# A minibinder for a flavin reductase-like protein

The target is a flavin reductase-like domain-containing protein from Alphaproteobacteria.

Target sequence: MQISLYNTGENHYYIEESVLGGNFSEKDFKECLSHYSTGITVVSTSDSNGELYALTVNSFTSVSLKPPLVLFCLNKSSRSLGAFLESDSFAVTILDYSQHNIAKSFSSSNPDKWDGINYVLGATGSPIILPNLSFMECEKFTDYEAGDHYIIIGKVIHLDVAKADKKNPLIYFRGAYHHSPQPV

Starting binder: MRRLYRYPIDDPRFQIYIQFQVQRYKDGDVSGRYAIESVLYYLDPNDEEGRAEVYRLFRREAGWSEDD

Predicted structure:
């Protein structure tokens, strides 16, 4: 929702009542969210035909320690939606900052992104991108429809992690990829 | 429907994963034991020759030793 301002003379203006009623635009919502920095992950799965799907998301977060649960959010318009909803599993890959081009290539709905990408199929059949900083293999725990997205929750059954002191992650902030965070 | 993949040692894609773990050990990112166990997780558990080959690869390509 935009604010409409009317100038009725030098430095006079009006604000439409409907805009001031506490509404906000989708643009305002996205801008507000963009100030919350996130990591970047690639979530991946396979379908019953063995076709591979992956998407770069900034909506990944932890949910629980006991059991070990994580989630991400998936737009209902994604071409990968059916695969993630029907599969019993998915993988989460955390990339190094130098792999930003790989993260960018999986941020679109392009179904043929796997050429030239090194990966291994995990124990659940979901592709794990190589190299990586860490990865998690998940059994699907549940999902929830939530507005124009699904929340997809996985139980972590296997993970792989390197030592933290050599980590330079991808960070998403204000619509751009960043790296090299500085401790305060 | 859970899929449990286990690889024969000579699978070309699994060899890429093995080299990834070898390189992480060489870079000091993980211990050799951790890297080996991470590889063995995906190996066919009945492939004793494959298991021995994983240990040989780490010794040969990365200088790993149990005595280290």
């Amino acid at each position: 929702m935009q604010i409409s301002l009317y100038n009725t003379g030098e430095n006079h203006y009006y604000i439409e009542e409907s805009v001031l009623g506490g509404n906000f635009s989708e643009k305002d919502f996205k801008e507000c969210l963009s100030h919350y920095s996130t990591g970047i992950t690639v979530v991946s799965t396979s379908d019953s035909n063995g076709e591979l799907y992956a998407l770069t998301v900034n909506s990944f977060t932890s949910v629980s320690l006991k059991p070990p649960l994580v989630l991400f959010c998936l737009n209902k318009s994604s071409r990968s939606l059916g695969a993630f909803l029907e599969s019993d599993s998915f993988a989460v890959t955390i990339l190094d900052y130098s792999q930003h081009n790989i993260a960018k290539s999986f941020s679109s709905s392009n179904p043929d992104k796997w050429d030239g990408i090194n990966y291994v199929l995990g124990a659940t059949g979901s592709p794990i991108i190589l190299p990586n900083l860490s990865f998690m293999e998940c059994e699907k725990f549940t999902d929830y429809e939530a507005g124009d997205h699904y929340i997809i929750i996985g139980k972590v059954i296997h993970l792989d992690v390197a030592k933290a002191d050599k980590k330079n992650p991808l960070i998403y902030f204000r619509g751009a990829y960043h790296h090299s965070p500085q401790p305060v | 429907m859970r899929r449990l993949y286990r690889y024969p040692i000579d699978d070309p894609r699994f060899q890429i994963y093995i080299q990834f773990q070898v390189q992480r050990y060489k870079d000091g990112d993980v211990s050799g034991r951790y890297a080996i166990e991470s590889v063995l997780y995906y190996l066919d558990p009945n492939d004793e020759e494959g298991r021995a080959e994983v240990y040989r690869l780490f010794r040969r390509e990365a200088g790993w030793s149990e005595d280290d």

Every structure and outcome here is a computed prediction, with no measurement of affinity behind it.

## The two helices and the loop between them

We begin with G28E, in the loop joining the binder's helices, where the glycine has no steady contact with the target. In silico, the swap performs about as well as the starting design, which remains our reference, the best design so far. E28 forms a salt bridge with target K166, and binder D29 gains one with target K167. Such pairs may be worth little here because water solvates exposed charges so well.

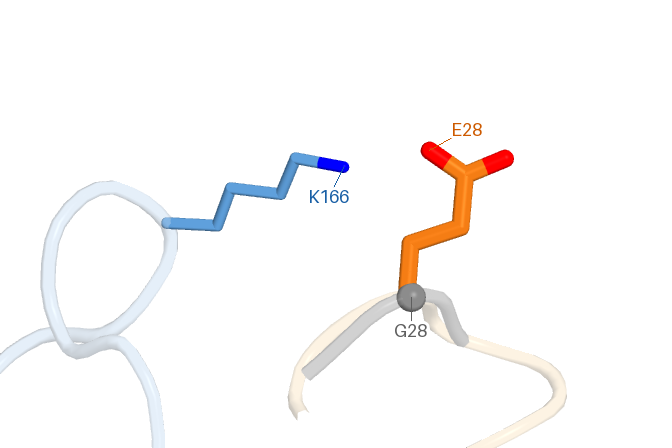
G28E beside target K166, with the old residue in gray, the new side chain in orange and the target in blue. In every panel, a dashed line is a polar contact in that particular model; the text counts only contacts that most of the models share.

The next step pairs I16Q with Y42R. Binder I16, on helix 1, rests against target N118. Binder Y42, on helix 2, lies against target G122, A123, F135, E137 and H158, and hydrogen-bonds to E137. Together, the swaps are predicted to destabilize the complex severely. Q16 only brushes the surface, while R42 makes a salt bridge with target E137 and keeps contact with F135 and H158, but leaves G122 and A123. Lost nonpolar packing at either position could be responsible.

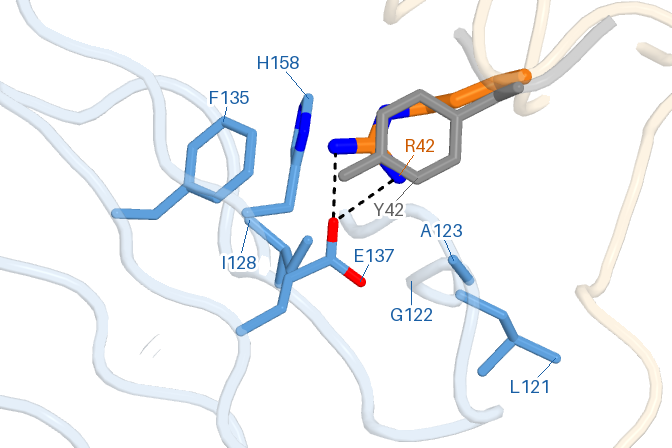
Y42R among target residues including G122, A123, F135, E137 and H158.

Now take R24H and Y34V. From helix 1, binder R24 forms a salt bridge with target D160, hydrogen-bonds to the V161 backbone and leans on A162. From helix 2, binder Y34 hydrogen-bonds to the same D160 and V161. This design underperforms badly in silico. H24 retains just a hydrogen bond to target D160, and V34 hardly reaches V161. Shortening both side chains probably strips too much from one polar patch.

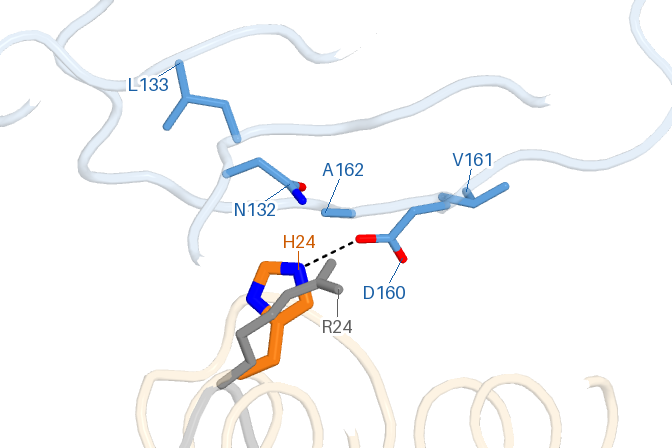
R24H near target D160, V161 and A162.

## The N-terminal loop and its neighbouring helices

Here we make Y5W, R13W, S38H and Y41H. Binder Y5, in the N-terminal loop, sits on target A123 and shares a backbone hydrogen bond with it. Binder R13, on helix 1, lies against target Y119 and V120 and bonds to the Y119 backbone. On helix 2, S38 grazes target D160 and Y41 rests on target H158. The predicted destabilization is large. The binder has no reliable modelled placement, so we cannot read new contacts; crowding by larger rings is only a guess.

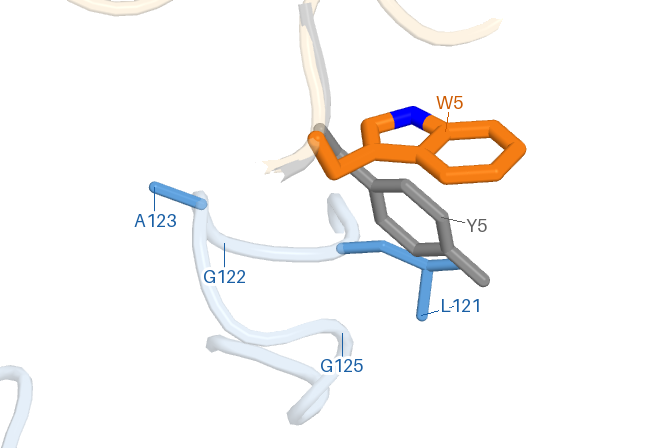
Y5W with target L121, G122, A123 and G125.

Next come M1Y and R13L. The binder's first residue has no lasting contact, while R13 holds the target's Y119 and V120. The computed result is essentially a tie, and we keep the reference. Y1 stays free, and L13 nestles against target Y119 and L121. Nonpolar contact seems able to stand in for the arginine and its hydrogen bond.

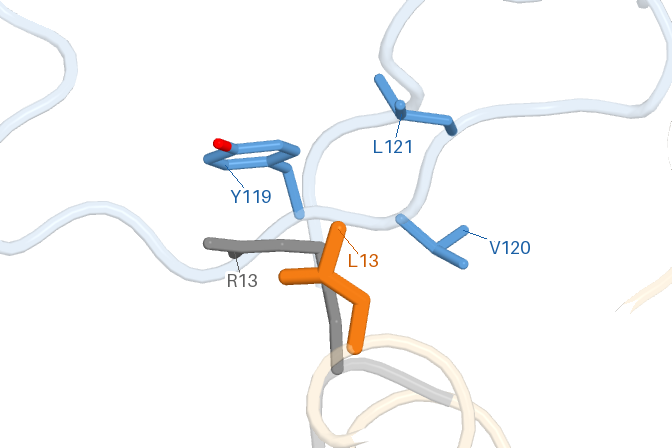
R13L beside target Y119, V120 and L121.

Consider R2N with Y42L. Binder R2 forms a salt bridge with target E139, and Y42 covers the patch around target F135 and E137. Predicted stability hardly moves, so the reference stands. N2 lets go of the target, L42 settles on target V120, G122 and A123, and binder M1 picks up target T124 and E139. Neither the salt bridge nor the tyrosine appears indispensable. Unlike arginine, leucine at 42 preserves the packing on target G122 and A123, which may be why it is tolerated.

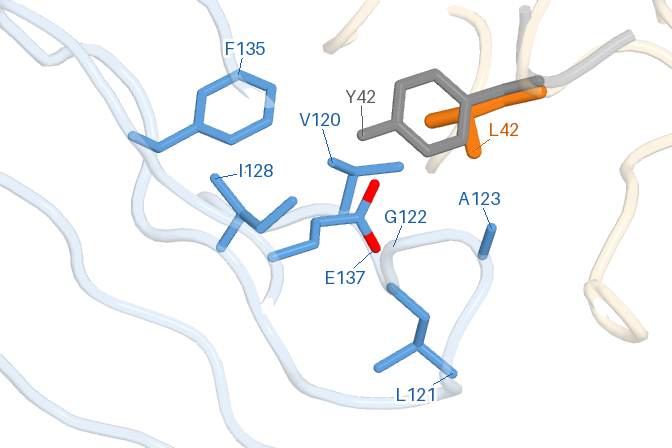
Y42L among target residues including V120, G122, A123 and F135.

This step combines M1H, Y7I, R13Y and I16M. Binder M1 is free, but Y7, in the same loop, lies on target V120 and hydrogen-bonds to the L121 backbone. Binder R13 meets target Y119 and V120, and I16 meets target N118. In silico, the combination falls far short of the reference. H1 skims target D88, Y13 keeps only its packing on Y119, and M16 still touches N118. I7 scarcely reaches its old partners, and binder Y42 slips off target F135 and H158. Losing Y7 is a plausible cause, though the swaps cannot be separated.

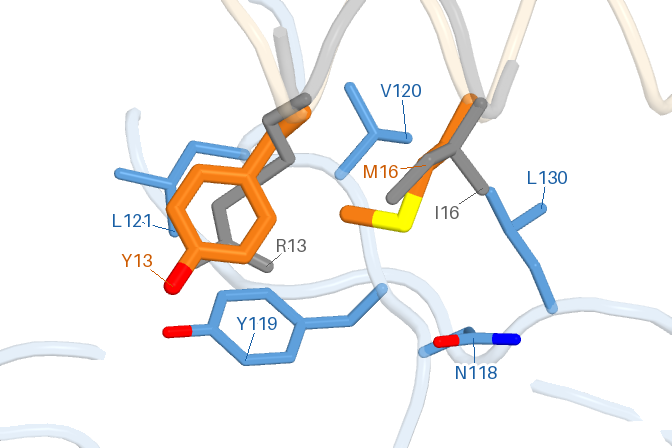
R13Y and I16M near target N118, Y119, V120, L121 and L130.

We turn to R2K, F20M, Q21R and Y41R. Binder R2 pairs with target E139, and Y41 rests on target H158. On helix 1, F20 covers target L130 and P131, while Q21 hydrogen-bonds to target D160. These swaps are predicted to destabilize the complex greatly. No dependable arrangement emerges, so contacts cannot explain the result, although trading two aromatic rings for flexible chains could cost packing.

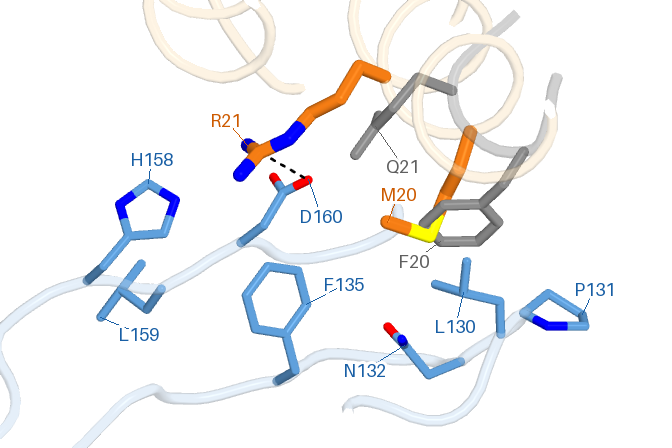
F20M and Q21R with target residues including L130, P131, F135 and D160.

Now we try Y5L and I16L, where the binder's tyrosine contacts target A123 and its isoleucine contacts target N118. The pair is predicted to stabilize the complex, and it becomes the new reference. L5 keeps the backbone bond and the packing on target A123 and adds contact with L121; L16 still rests on N118. Leucine may fit the loop site better, and it generally suits a helix better than beta-branched isoleucine. Either swap could supply the gain.

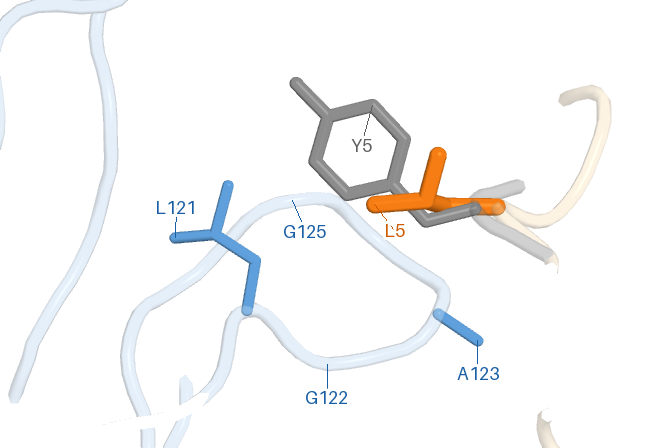
Y5L against target L121, G122, A123 and G125.

On this background we make R2L and G28E. Binder R2 now only skims target D88, S89 and T124, and G28 grazes target K163. The design draws level in silico, and neither swap is kept. L2 lies against target D88 and E139, while E28 merely brushes target A164. These peripheral contacts apparently add little.

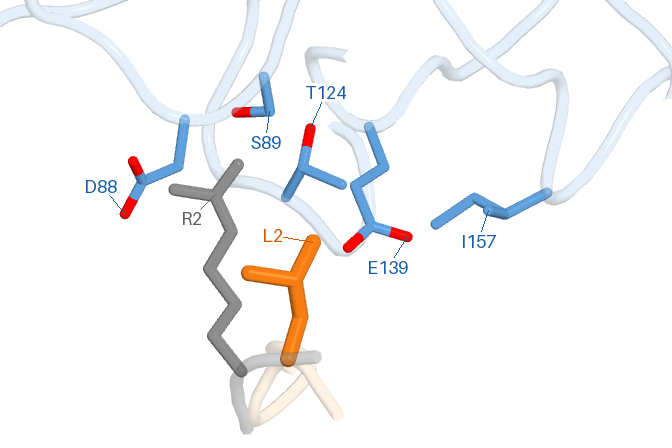
R2L among target D88, S89, T124, E139 and I157.

The following step joins R2N with Y7D. Binder R2 has those glancing contacts, whereas Y7 engages target V120 and the L121 backbone. This variant underperforms in silico. Neither new residue holds the target, and the loop loosens: binder L4 leaves target A123, and L5 loses both its backbone bond to A123 and its contact with L121. Since R2N was tolerated earlier, Y7D is the likelier cause. A short, charged aspartate is a poor substitute for a ring lying on valine.

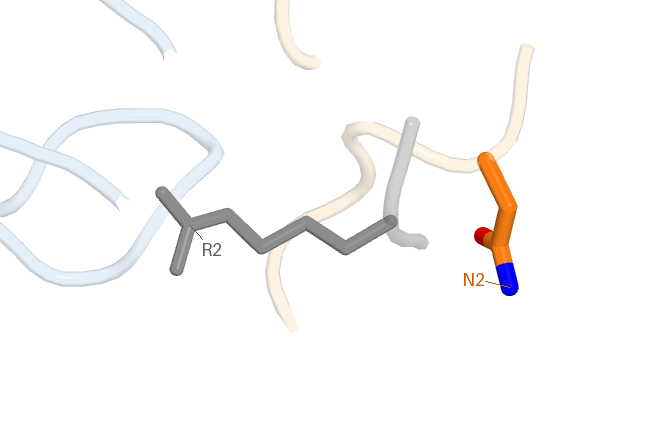
R2N, with the old binder laid onto the new pose and no target residue close enough to draw.

Then we have L5M and Y41A. Binder L5 touches target L121 and A123, and Y41 lies on target H158. Destabilization of the complex is the prediction. M5 reproduces the leucine's contacts, backbone bond included, but A41 is nearly out of reach of target H158. That points toward the missing ring, although methionine's flexibility might also carry a cost.

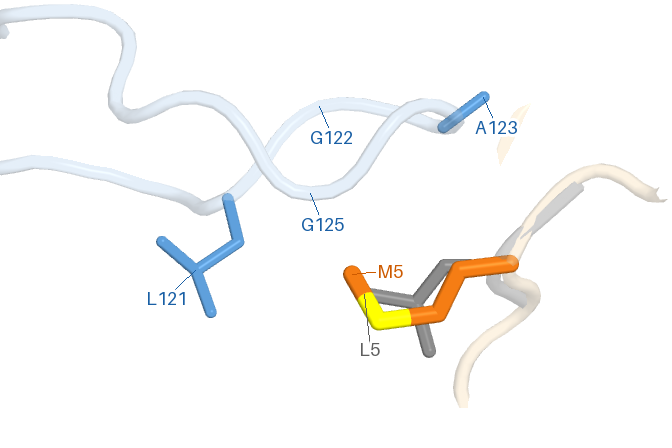
L5M beside target L121, G122, A123 and G125.

## The N-terminus and the patch around target D160

Our next swaps are M1R, R2L, L4E and Q21K. Binder M1 is unengaged, R2 skims target D88, S89 and T124, L4 rests on target A123, and Q21 hydrogen-bonds to target D160. This design outperforms the reference in silico, and we carry all four swaps forward.

The backbone of R1 now bonds to target D88, L2 lies on D88 and E139, and E4 makes a backbone-to-backbone bond with A123. Binder R3 also settles on target T124. On helix 1, K21 forms a salt bridge with target D160, while binder R24 trades the target's V161 backbone for that of N132 and L133. A better seated loop and the new charge pair could both help, but no swap is isolated.

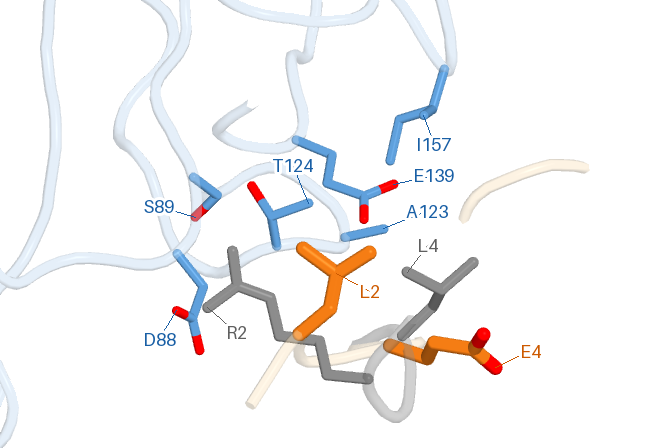
R2L and L4E near target D88, A123, T124 and E139.

We now make R24Q alone. The binder's arginine has a salt bridge with target D160, bonds to the N132 and L133 backbone, and touches A162. The swap is predicted to stabilize the complex and gives us a new reference. Q24 itself only brushes the target, but binder Y17 gains a hydrogen bond to target D160, and F20 gains contact with target N132. With K21 already paired to that aspartate, removing a second bulky cation may let the neighbours settle. The earlier R24H design lacked K21 and also lost Y34, so it posed a different question.

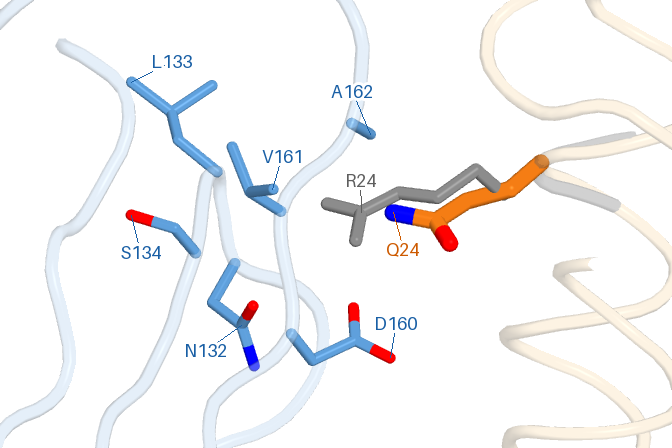
R24Q near target N132, L133, D160 and A162.

## The site around target A123 and N118

Take L5Y with L16Q. Binder L5 rests on target A123 and bonds to its backbone, while L16 lies against target N118. In silico, this pair underperforms, leaving the reference in place. Y5 keeps those contacts and also touches target L121, but Q16 only grazes N118, Y119 and L130. Binder E4 loses its bond to target A123, and Y17 its bond to target D160. Glutamine at 16 has now withdrawn from the surface in two poorer designs, suggesting a nonpolar preference, though it was never tried alone.

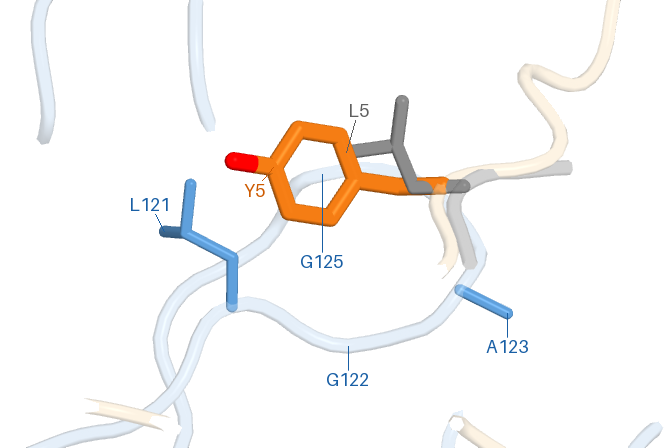
L5Y with target L121, G122, A123 and G125.

## What the target asks of a binder

The best design overall carries M1R, R2L, L4E, Y5L, I16L, Q21K and R24Q. It far outperforms the starting binder in silico, and its interface is predicted with confidence.

Final binder: RLRELRYPIDDPRFQLYIQFKVQQYKDGDVSGRYAIESVLYYLDPNDEEGRAEVYRLFRREAGWSEDD

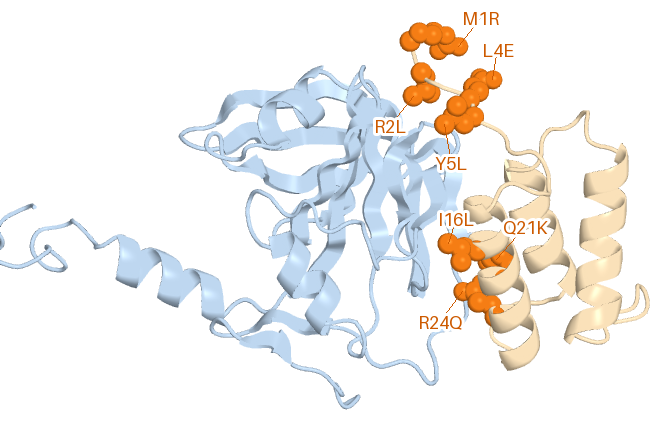
The whole final complex, with the target in pale blue, the binder in pale orange and the side chains that differ from the start as orange spheres.

The predictions favor an N-terminal loop held to target A123 by backbone bonds from binder positions 4 and 5, with leucine at 5 and tyrosine at 7 lying on target V120 and L121. Along helix 1, they favor leucine at 16 against target N118, and keeping Y17 and F20 over the nonpolar surface of target L130, P131 and F135. On helix 2, the ring of Y41 covers target H158, and position 42 accepts tyrosine or leucine against target G122 and A123.

Around target D160, the favored arrangement is lysine at binder position 21, neutral glutamine at 24, and hydrogen bonds from Y17 and S38, with Y34 reaching the target's V161 backbone. Binder positions 1, 2 and 28 look permissive, and 13 accepts leucine as well as arginine.

The predictions discourage shrinking Y7, Y34 or Y41, and placing glutamine at 16 or arginine at 42, although each warning rests on combined swaps. They also give little reason to chase exposed salt bridges: against this target, preserving the packing and the loop's backbone bonds appears to matter more.